The target is a bacterial DUF971 family protein.

Target sequence: MQNYIQVKKIWQENDRQLGIIWTDDRKDIFDVVVLRRKCPCALCIDEWTHEPKLKPEDVPETLRPLMIQSVGRYALNIQFDDGHTTGIYTFTYLRELADGA

Starting nanobody, numbered sequentially along the chain: QVQLQESGGGLVQAGGSLRLSCAASGGTVSDLSMAWFRQAPGKAREFAAGIERGGGSTDYEDSVKGRFTISRDNAKNTMYLQMNSLKPEDTAVYYCAADDGIILGRPDREELYDYWGKGTQVTVSS

Backbone model:
Amino acid sequence: MQNYIQVKKIWQENDRQLGIIWTDDRKDIFDVVVLRRKCPCALCIDEWTHEPKLKPEDVPETLRPLMIQSVGRYALNIQFDDGHTTGIYTFTYLRELADGA
Amino acid sequence: QVQLQESGGGLVQAGGSLRLSCAASGGTVSDLSMAWFRQAPGKAREFAAGIERGGGSTDYEDSVKGRFTISRDNAKNTMYLQMNSLKPEDTAVYYCAADDGIILGRPDREELYDYWGKGTQVTVSS
């Protein structure tokens, strides 16, 4: 699997959304609540069944990001105000989430 | 609202040095992606140097590598461009630019930056 799409810029659009401009000039906006519900870390996804351990209703609609950081040039770490800090979202994964299809 | 003010421009002989300053207000320089652009007479504005938010990586246009150094002083909330071994082709208006997003890859496009200073003139005589 090859990742040829890269990120130009990541920003916080508002208290509840972040944005990404990709190298193909596409712009995608992500709801932080949706990102939290789809966190790929081992606390949130069962490693054997690949089913979510996190119930969507346990993520409040008022969730805010506390910090957004790049991880190298391949991923994003988001620290959420619910105390969850272990989420590392590869840009490949974020692009797949944005594609939704 | 981030505001940027450049200073330190002037007239200098070829081979000389200048240090440009970009003072920021309404934001903290360590939290900004920042860059210097320049516009020579009759030419499009072009990237000269950039520095990532968080104080890490720098990038330079090829013609200034080894001669220009971009830096920040967090205590003074100011970005600098140290320009050494100046050449007449470095004559331009120099602009400070900033953005509060994370810029990855090449930082050399004007549209990546939301905040701009008014510019400072640098003239290098032969």
């Amino acid at each position: 699997m090859q990742n040829y799409i890269q990120v130009k810029k990541i920003w916080q659009e508002n208290d509840r959304q972040l944005g990404i401009i990709w190298t193909d000039d596409r712009k995608d906006i992500f709801d932080v609540v949706v990102l939290r519900r789809k966190c790929p870390c081992a606390l949130c996804i069962d490693e054997w069944t690949h089913e979510p351990k996190l119930k969507p209703e346990d993520v409040p609609e008022t969730l805010r990001p506390l910090m957004i950081q790049s991880v190298g040039r391949y991923a994003l770490n988001i620290q959420f105000d619910d105390g969850h800090t272990t989420g590392i979202y590869t840009f490949t994964y974020l692009r797949e989430l944005a594609d939704g299809a | 609202q981030v505001q940027l003010q450049e200073s330190g421009g002037g007239l200098v002989q070829a081979g000389g040095s200048l240090r440009l300053s970009c003072a920021a207000s309404g934001g903290t320089v360590s939290d900004l992606s920042m860059a210097w652009f320049r516009q020579a007479p009759g030419k499009a504005r072009e990237f000269a140097a950039g520095i990532e938010r968080g104080g890490g990586s720098t990038d330079y246009e090829d013609s200034v590598k080894g001669r220009f150094t971009i830096s920040r002083d967090n205590a003074k909330n100011t970005m600098y461009l140290q320009m050494n071994s100046l050449k007449p082709e470095d004559t331009a208006v120099y602009y400070c630019a900033a953005d509060d997003g994370i810029i990855l890859g090449r930082p050399d496009r004007e549209e990546l930056y939301d905040y701009w200073g008014k510019g400072t003139q640098v003239t290098v005589s032969s």

All structures and effects described here come from computation, and none has been measured in an experiment.

## Variant 1: CDR2 and CDR3 together

Q: What happens when the starting nanobody receives E52Q+D99S+L104I+G105N, the first in CDR2 and the rest in CDR3?

A: Predicted affinity is lower, and no reliable binding pose emerges. In the starting design, binder Asp99 forms a salt bridge with target Lys9. Binder Leu104 rests against target Val7 and Phe91 and makes a backbone hydrogen bond with target Lys8, while binder Glu52 and Gly105 only graze the target. Serine cannot supply the charge that Lys9 pairs with, a plausible cost, though no single mutation can be blamed. The starting design remains the current lead.

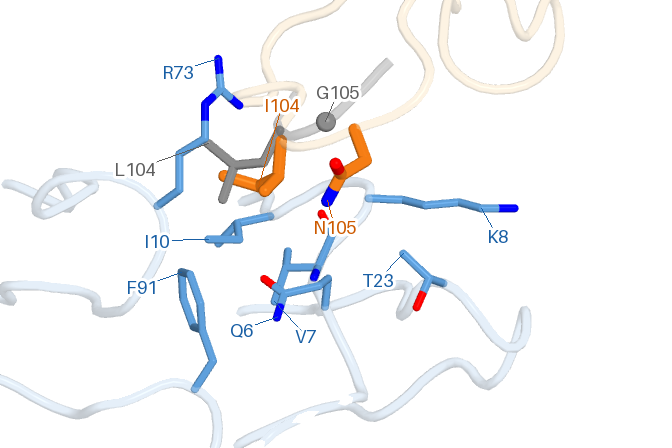
L104I and G105N laid onto the earlier pose near target Val7, Lys8 and Phe91, with old side chains gray, new ones orange and target residues blue. The close-ups each come from a single predicted structure, whose polar contacts are dashed; some don't hold up in repeat predictions, and the text doesn't count them.

## Variant 2: Positions 52, 53, 104 and 109

Q: How does E52Q+R53S+L104I+R109K compare?

A: Predicted affinity is about the same, so nothing is carried forward. Binder Ile104 preserves leucine's contacts and adds target Ile10 and Arg73, while the new residues at 52, 53 and 109 make no lasting contact. Target Lys8 loses the nearby positive charge of binder Arg109, and gains a salt bridge to binder Glu111 and packing from binder Leu112. Extra contacts evidently need not add up to a gain.

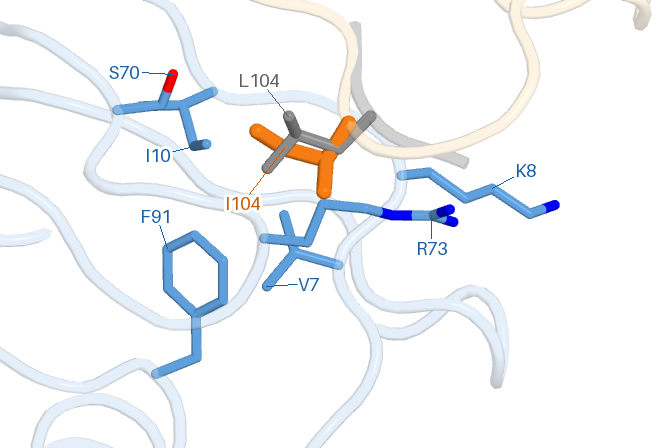
L104I beside target Val7, Ile10, Arg73 and Phe91.

## Variant 3: Aromatic rings in CDR3

Q: What comes of replacing aliphatic side chains with rings, in I102Y+I103Y+L104W+L112Y?

A: The result is lower predicted affinity, with no dependable pose. In the current lead, binder Ile102 bonds to the backbone of target Ile10 and leans on target Ile68 and Gln69. Binder Ile103 lies against target Lys9, to which the backbone of binder Leu112 also bonds. So much added bulk at once may disrupt this fit, but that says little about any one ring.

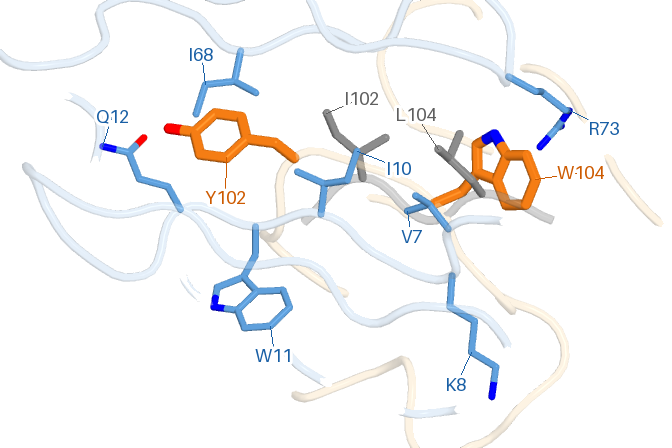
L104W and I102Y laid onto the earlier pose near target Val7, Ile10, Trp11 and Ile68.

## Variant 4: Asparagine at 103

Q: What does I103N do by itself?

A: It lowers predicted affinity, and the pose becomes uncertain. Binder Ile103 packs against target Lys9, whose side chain is a hydrocarbon stalk with a charged tip. A short polar amide is probably a poor partner for that stalk.

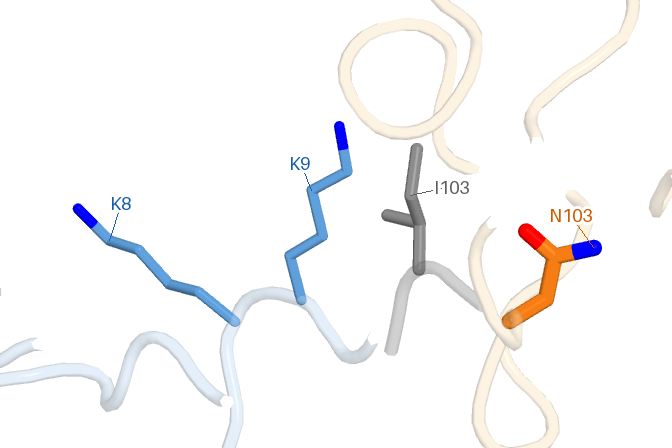
I103N beside target Lys8 and Lys9.

## Variant 5: Phenylalanine at 104

Q: How does the nanobody respond to L104F?

A: Predicted affinity hardly moves, and the current lead stands. Binder Phe104 retains the backbone bond and the contacts with target Val7 and Phe91, and adds packing with target Lys8, Ile10 and Ser70. Meanwhile, binder Ile102 lets go of target Gln69. The site seems to accept another hydrophobic shape without rewarding it.

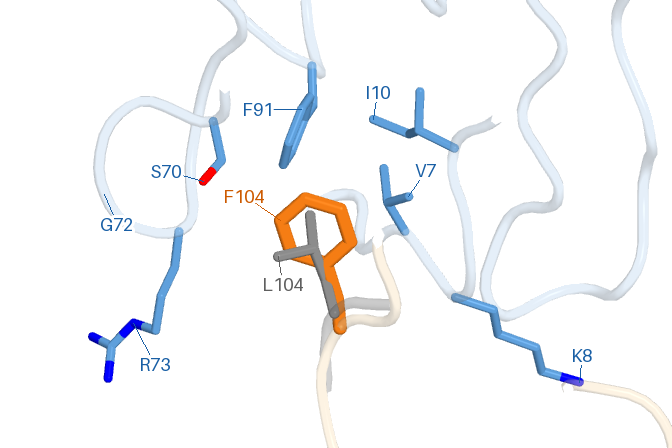
L104F among target Val7, Lys8, Ile10, Ser70 and Phe91.

## Variant 6: Positions 105 and 106

Q: Further along CDR3, what is the effect of G105M+R106Y?

A: Predicted affinity is higher, and this variant becomes the current lead. Binder Gly105 only brushed target Val7 and Arg73, and binder Arg106 had no stable contact. Now Met105 packs against target Gln6 and Lys8 and forms a backbone hydrogen bond with Lys8, while Tyr106 also lies against that lysine. Covering its stalk and removing a positive charge from the loop could both help, but the two mutations share the credit.

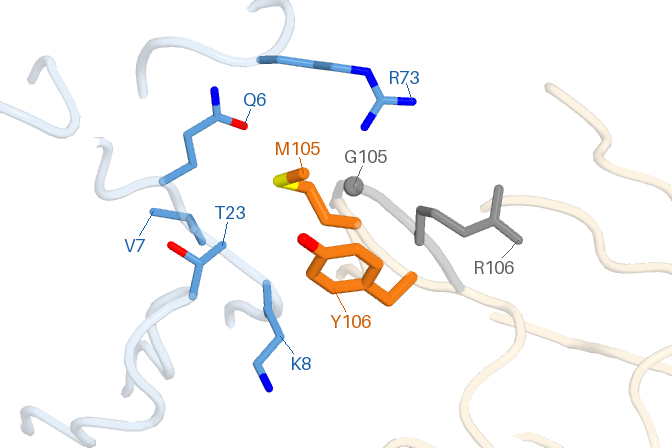
G105M and R106Y near target Gln6, Val7, Lys8 and Thr23.

## Variant 7: Tryptophan at 114

Q: With Met105 and Tyr106 in place, what does D114W do near the end of CDR3?

A: Predicted affinity falls. Binder Asp114 only just reaches target Lys9, and tryptophan makes no consistent contact at all. Losing a negative charge near the lysine may matter, since electrostatic attraction does not require close packing.

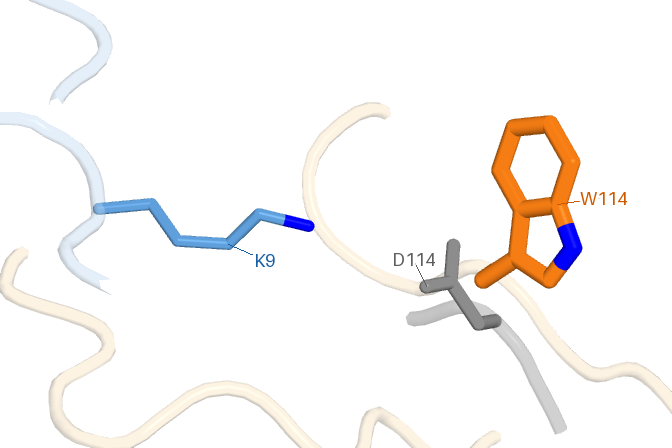
D114W with target Lys9.

## Variant 8: Tryptophan at 103

Q: And if the tryptophan goes mid-loop, as I103W?

A: Predicted affinity is far lower, and the model finds no convincing pose. Tryptophan is hydrophobic, like the binder isoleucine it replaces against target Lys9, but it is much larger and more rigid. Shape appears to matter here as well as hydrophobicity.

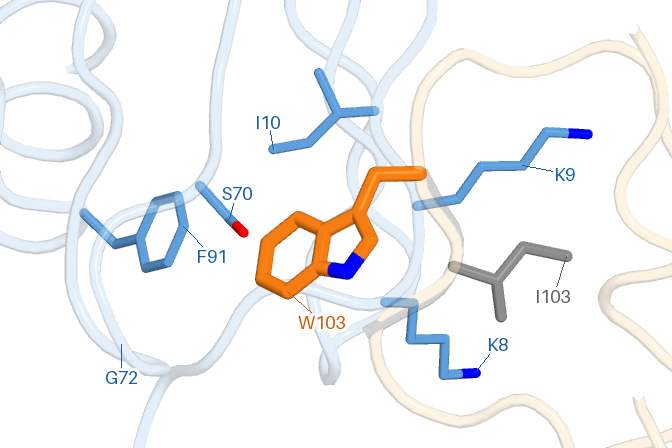
I103W near target Lys8, Lys9, Ile10 and Ser70.

## Variant 9: Positions 52, 99, 102 and 104

Q: Where does E52W+D99H+I102M+L104Q leave the design?

A: It leaves predicted affinity much lower, without a trustworthy pose. In the current lead, binder Glu52 and Asp99 form salt bridges with target Arg73 and Lys9, respectively. This variant removes both acids, swaps binder Ile102 beside target Gln69 for a more flexible chain, and puts a polar amide where binder Leu104 meets target Val7 and Phe91. Any of these could contribute.

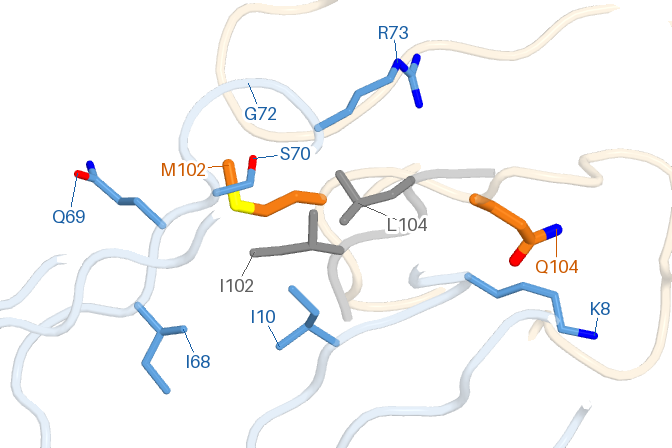
I102M and L104Q laid onto the earlier pose near target Ile10, Ile68, Gln69 and Arg73.

## Variant 10: Threonine at 103

Q: Threonine branches as isoleucine does, so how does I103T fare?

A: Predicted affinity comes out lower. Binder Thr103 leaves target Lys9 to pack against target Ile10 and bond with its backbone. The pose shifts: binder Ile102 trades target Gln69 for Ile10, Trp11 and Gln12, and binder Leu104 loses target Val7 and its backbone bond to target Lys8. Similar branching is apparently not enough to hold the loop in place.

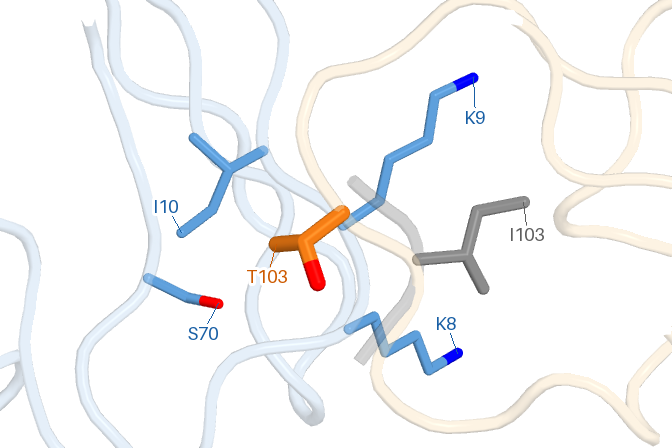
I103T beside target Lys9 and Ile10.

## Variant 11: Lysine at 102

Q: What follows from introducing a charge with I102K?

A: A large drop in predicted affinity follows, and no pose can be assigned with confidence. Binder Ile102 bonds to the backbone of target Ile10 and packs against target Gln69. Lysine could in principle make the same backbone bond, so the likelier trouble is its charge, near the hydrophobic Ile10 and Ile68 of a target face that already carries lysines.

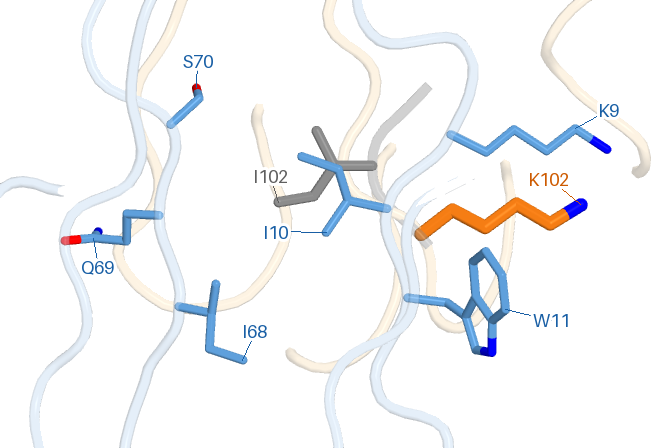
I102K near target Ile10, Trp11, Ile68 and Gln69.

## Variant 12: Leucine at 101

Q: What happens when G101L gives this CDR3 position a side chain?

A: Predicted affinity is far lower, with no settled pose. Binder Gly101 lightly touches target Ile10 and Trp11. A light contact need not mean a roomy site, and leucine may simply be too large this close to the target strand.

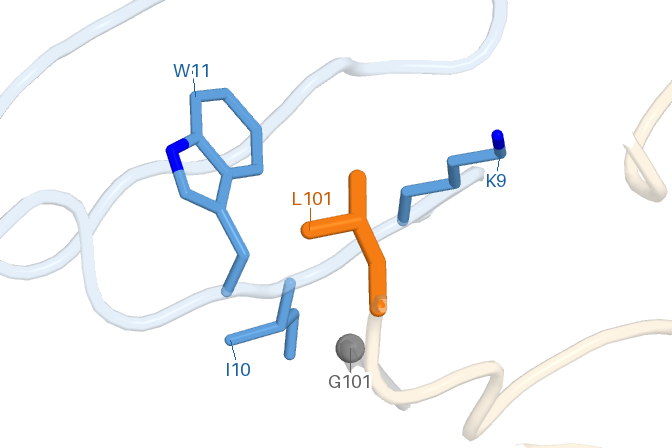
G101L beside target Lys9, Ile10 and Trp11.

## Variant 13: Arginine at 104

Q: How is L104R received?

A: Predicted affinity drops sharply, and the pose is no longer reliable. Binder Leu104 sits against hydrophobic target Val7 and Phe91, with its backbone bonded to target Lys8 and Arg73. Arginine would bring a positive charge to a nonpolar patch flanked by positive residues, which probably explains why it fails where phenylalanine was tolerated.

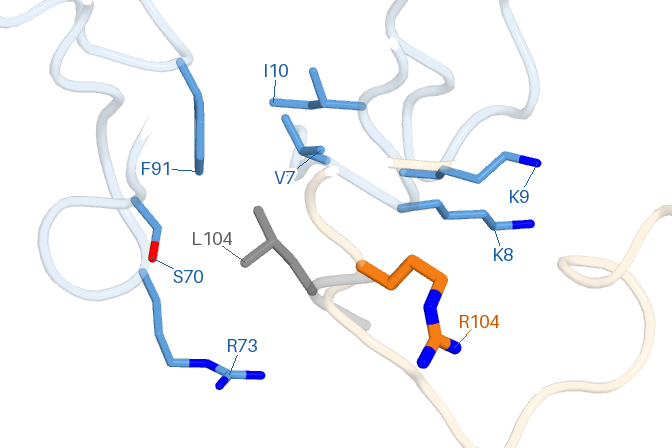
L104R near target Val7, Lys8, Arg73 and Phe91.

## Variant 14: Tryptophan at 102

Q: What does I102W bring?

A: It brings far higher predicted affinity and becomes the current lead. Binder Trp102 keeps the backbone bond to target Ile10 and, in place of isoleucine's contact with target Gln69, spreads over target Ile10, Trp11, Gln12, Leu18 and Ile68. The broad ring seems well suited to this largely hydrophobic strand surface. The pose shifts too: binder Leu104 gives up target Val7, Phe91 and the Lys8 backbone bond, moving to target Ile68, Gln69 and Ser70.

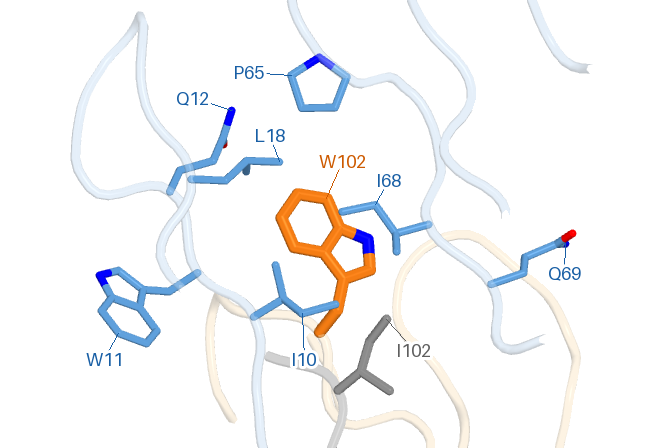
I102W among target Ile10, Trp11, Gln12, Leu18 and Ile68.

## Variant 15: Leucine at 103

Q: Next to Trp102, what does the isomer swap I103L do?

A: Predicted affinity is much lower. Binder Leu103 moves from target Lys9 to target Ile10, packing against it and bonding to its backbone. Binder Met105 gains target Val7 and binder Asp114 forms a salt bridge with target Lys9, but binder Leu104 loses target Ile68, Gln69 and Ser70. With these neighbours, moving a single branch point seems to unseat the next residue.

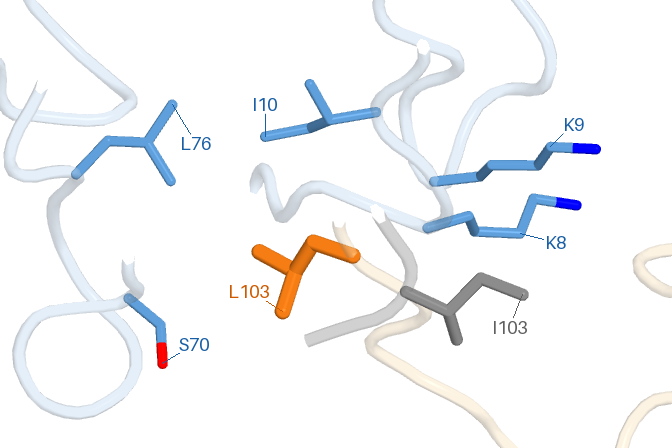
I103L near target Lys9, Ile10 and Ser70.

## Variant 16: Positions 103 and 109

Q: What about the pair I103L+R109Q?

A: Against the current lead, predicted affinity is again far lower. Binder Gln109 removes the positive charge near target Lys8 but makes no lasting contact, and binder Leu103 merely skims target Lys8 and Lys9. Binder Trp102 loses target Leu18, and binder Leu104 loses target Ile68 and Gln69, suggesting a looser fit along the loop.

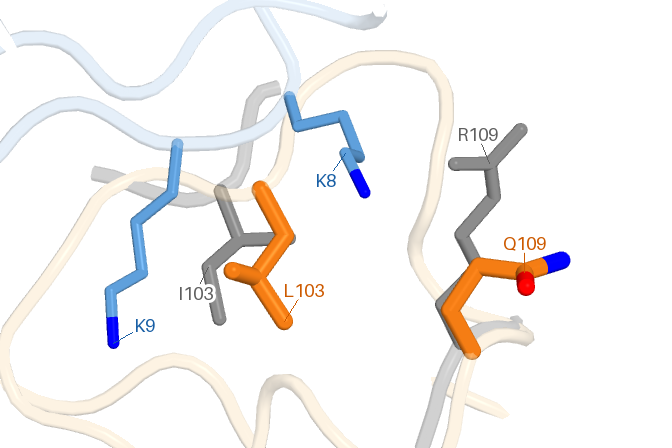
I103L and R109Q with target Lys8 and Lys9.

## Variant 17: Glutamine at 109

Q: What does R109Q do alone?

A: It too gives far lower predicted affinity. Binder Gln109 only grazes target Lys8, and replacing arginine ought to ease repulsion there. Yet the loop rearranges: binder Trp102 exchanges packing on target Ile10 for Pro65, binder Ile103 moves from target Lys9 to Ile10, and binder Leu104 loses target Ile68. The contacts do not clearly explain so large a loss.

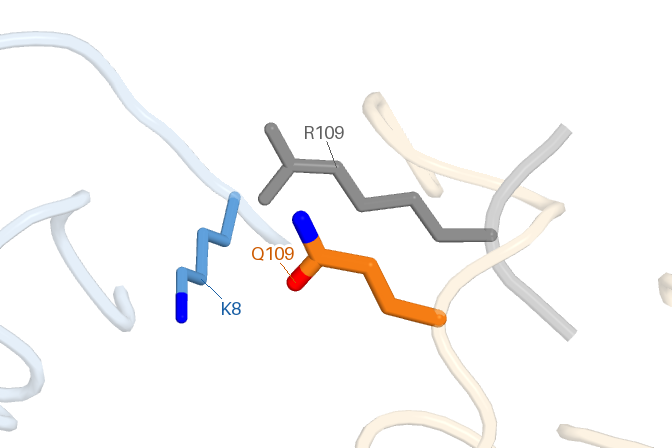
R109Q with target Lys8.

## Variant 18: Positions 101, 103, 104 and 106

Q: What results from the conservative mutations G101A+I103L+L104I+Y106F?

A: Predicted affinity is higher, making this the current lead. Binder Ala101 packs against target Lys9 and Trp11, where glycine made only slight contact. Its neighbours roughly exchange roles: Leu103 leaves target Lys9 for Ile10, Gln69 and Ser70 and bonds to the Ile10 backbone, while Ile104 takes over Lys9. Binder Phe106 stays on target Lys8 and Thr23, without tyrosine's contact with target Val7 or hydrogen bond to target Gln6.

Binder Trp102 loses target Leu18 but gains Pro65, Leu66 and a hydrogen bond to Gln12. Binder Met105 releases target Gln6, and binder Asp99 keeps its salt bridge while no longer packing on target Lys9. Since I103L was harmful alone, its effect appears to depend on its neighbours, and no single mutation can claim the gain.

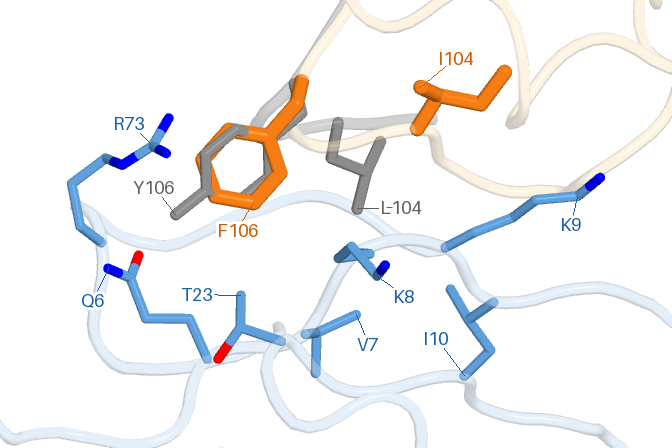
Y106F and L104I near target Val7, Lys8, Lys9 and Thr23.

## What this target wants

Variant 18 is the best design overall, with a confidently modelled interface and far higher predicted affinity than the start. It carries G101A+I102W+I103L+L104I+G105M+R106F.

Final sequence: QVQLQESGGGLVQAGGSLRLSCAASGGTVSDLSMAWFRQAPGKAREFAAGIERGGGSTDYEDSVKGRFTISRDNAKNTMYLQMNSLKPEDTAVYYCAADDAWLIMFPDREELYDYWGKGTQVTVSS

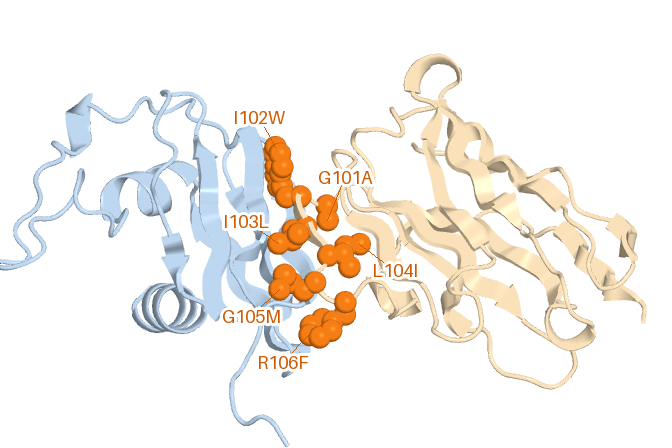
The whole final complex, with the target pale blue, the binder pale orange and side chains that differ from the start as orange spheres.

The predictions favor a hydrophobic CDR3 stretch laid along the target strand from Lys8 to Gln12, held by backbone hydrogen bonds from binder positions 102, 103 and 105. Tryptophan at 102 is the clearest single gain, reaching from that strand to target Pro65 through Ile68. Around it, the favored pattern is a small residue at 101, a matched pair of branched aliphatic residues at 103 and 104, and methionine at 105 with an aromatic ring at 106 covering target Lys8. Binder Asp99 and Asp114 supply negative charges for target Lys9, and binder Leu112 packs against both lysines.

The predictions disfavor positive charge at 102 or 104, a leucine-sized side chain at 101, polar or very bulky residues at 103, and changing 103 in isolation. They also favor keeping the acids near target Lys9, and keeping binder Arg109 rather than glutamine, despite the like charge beside it.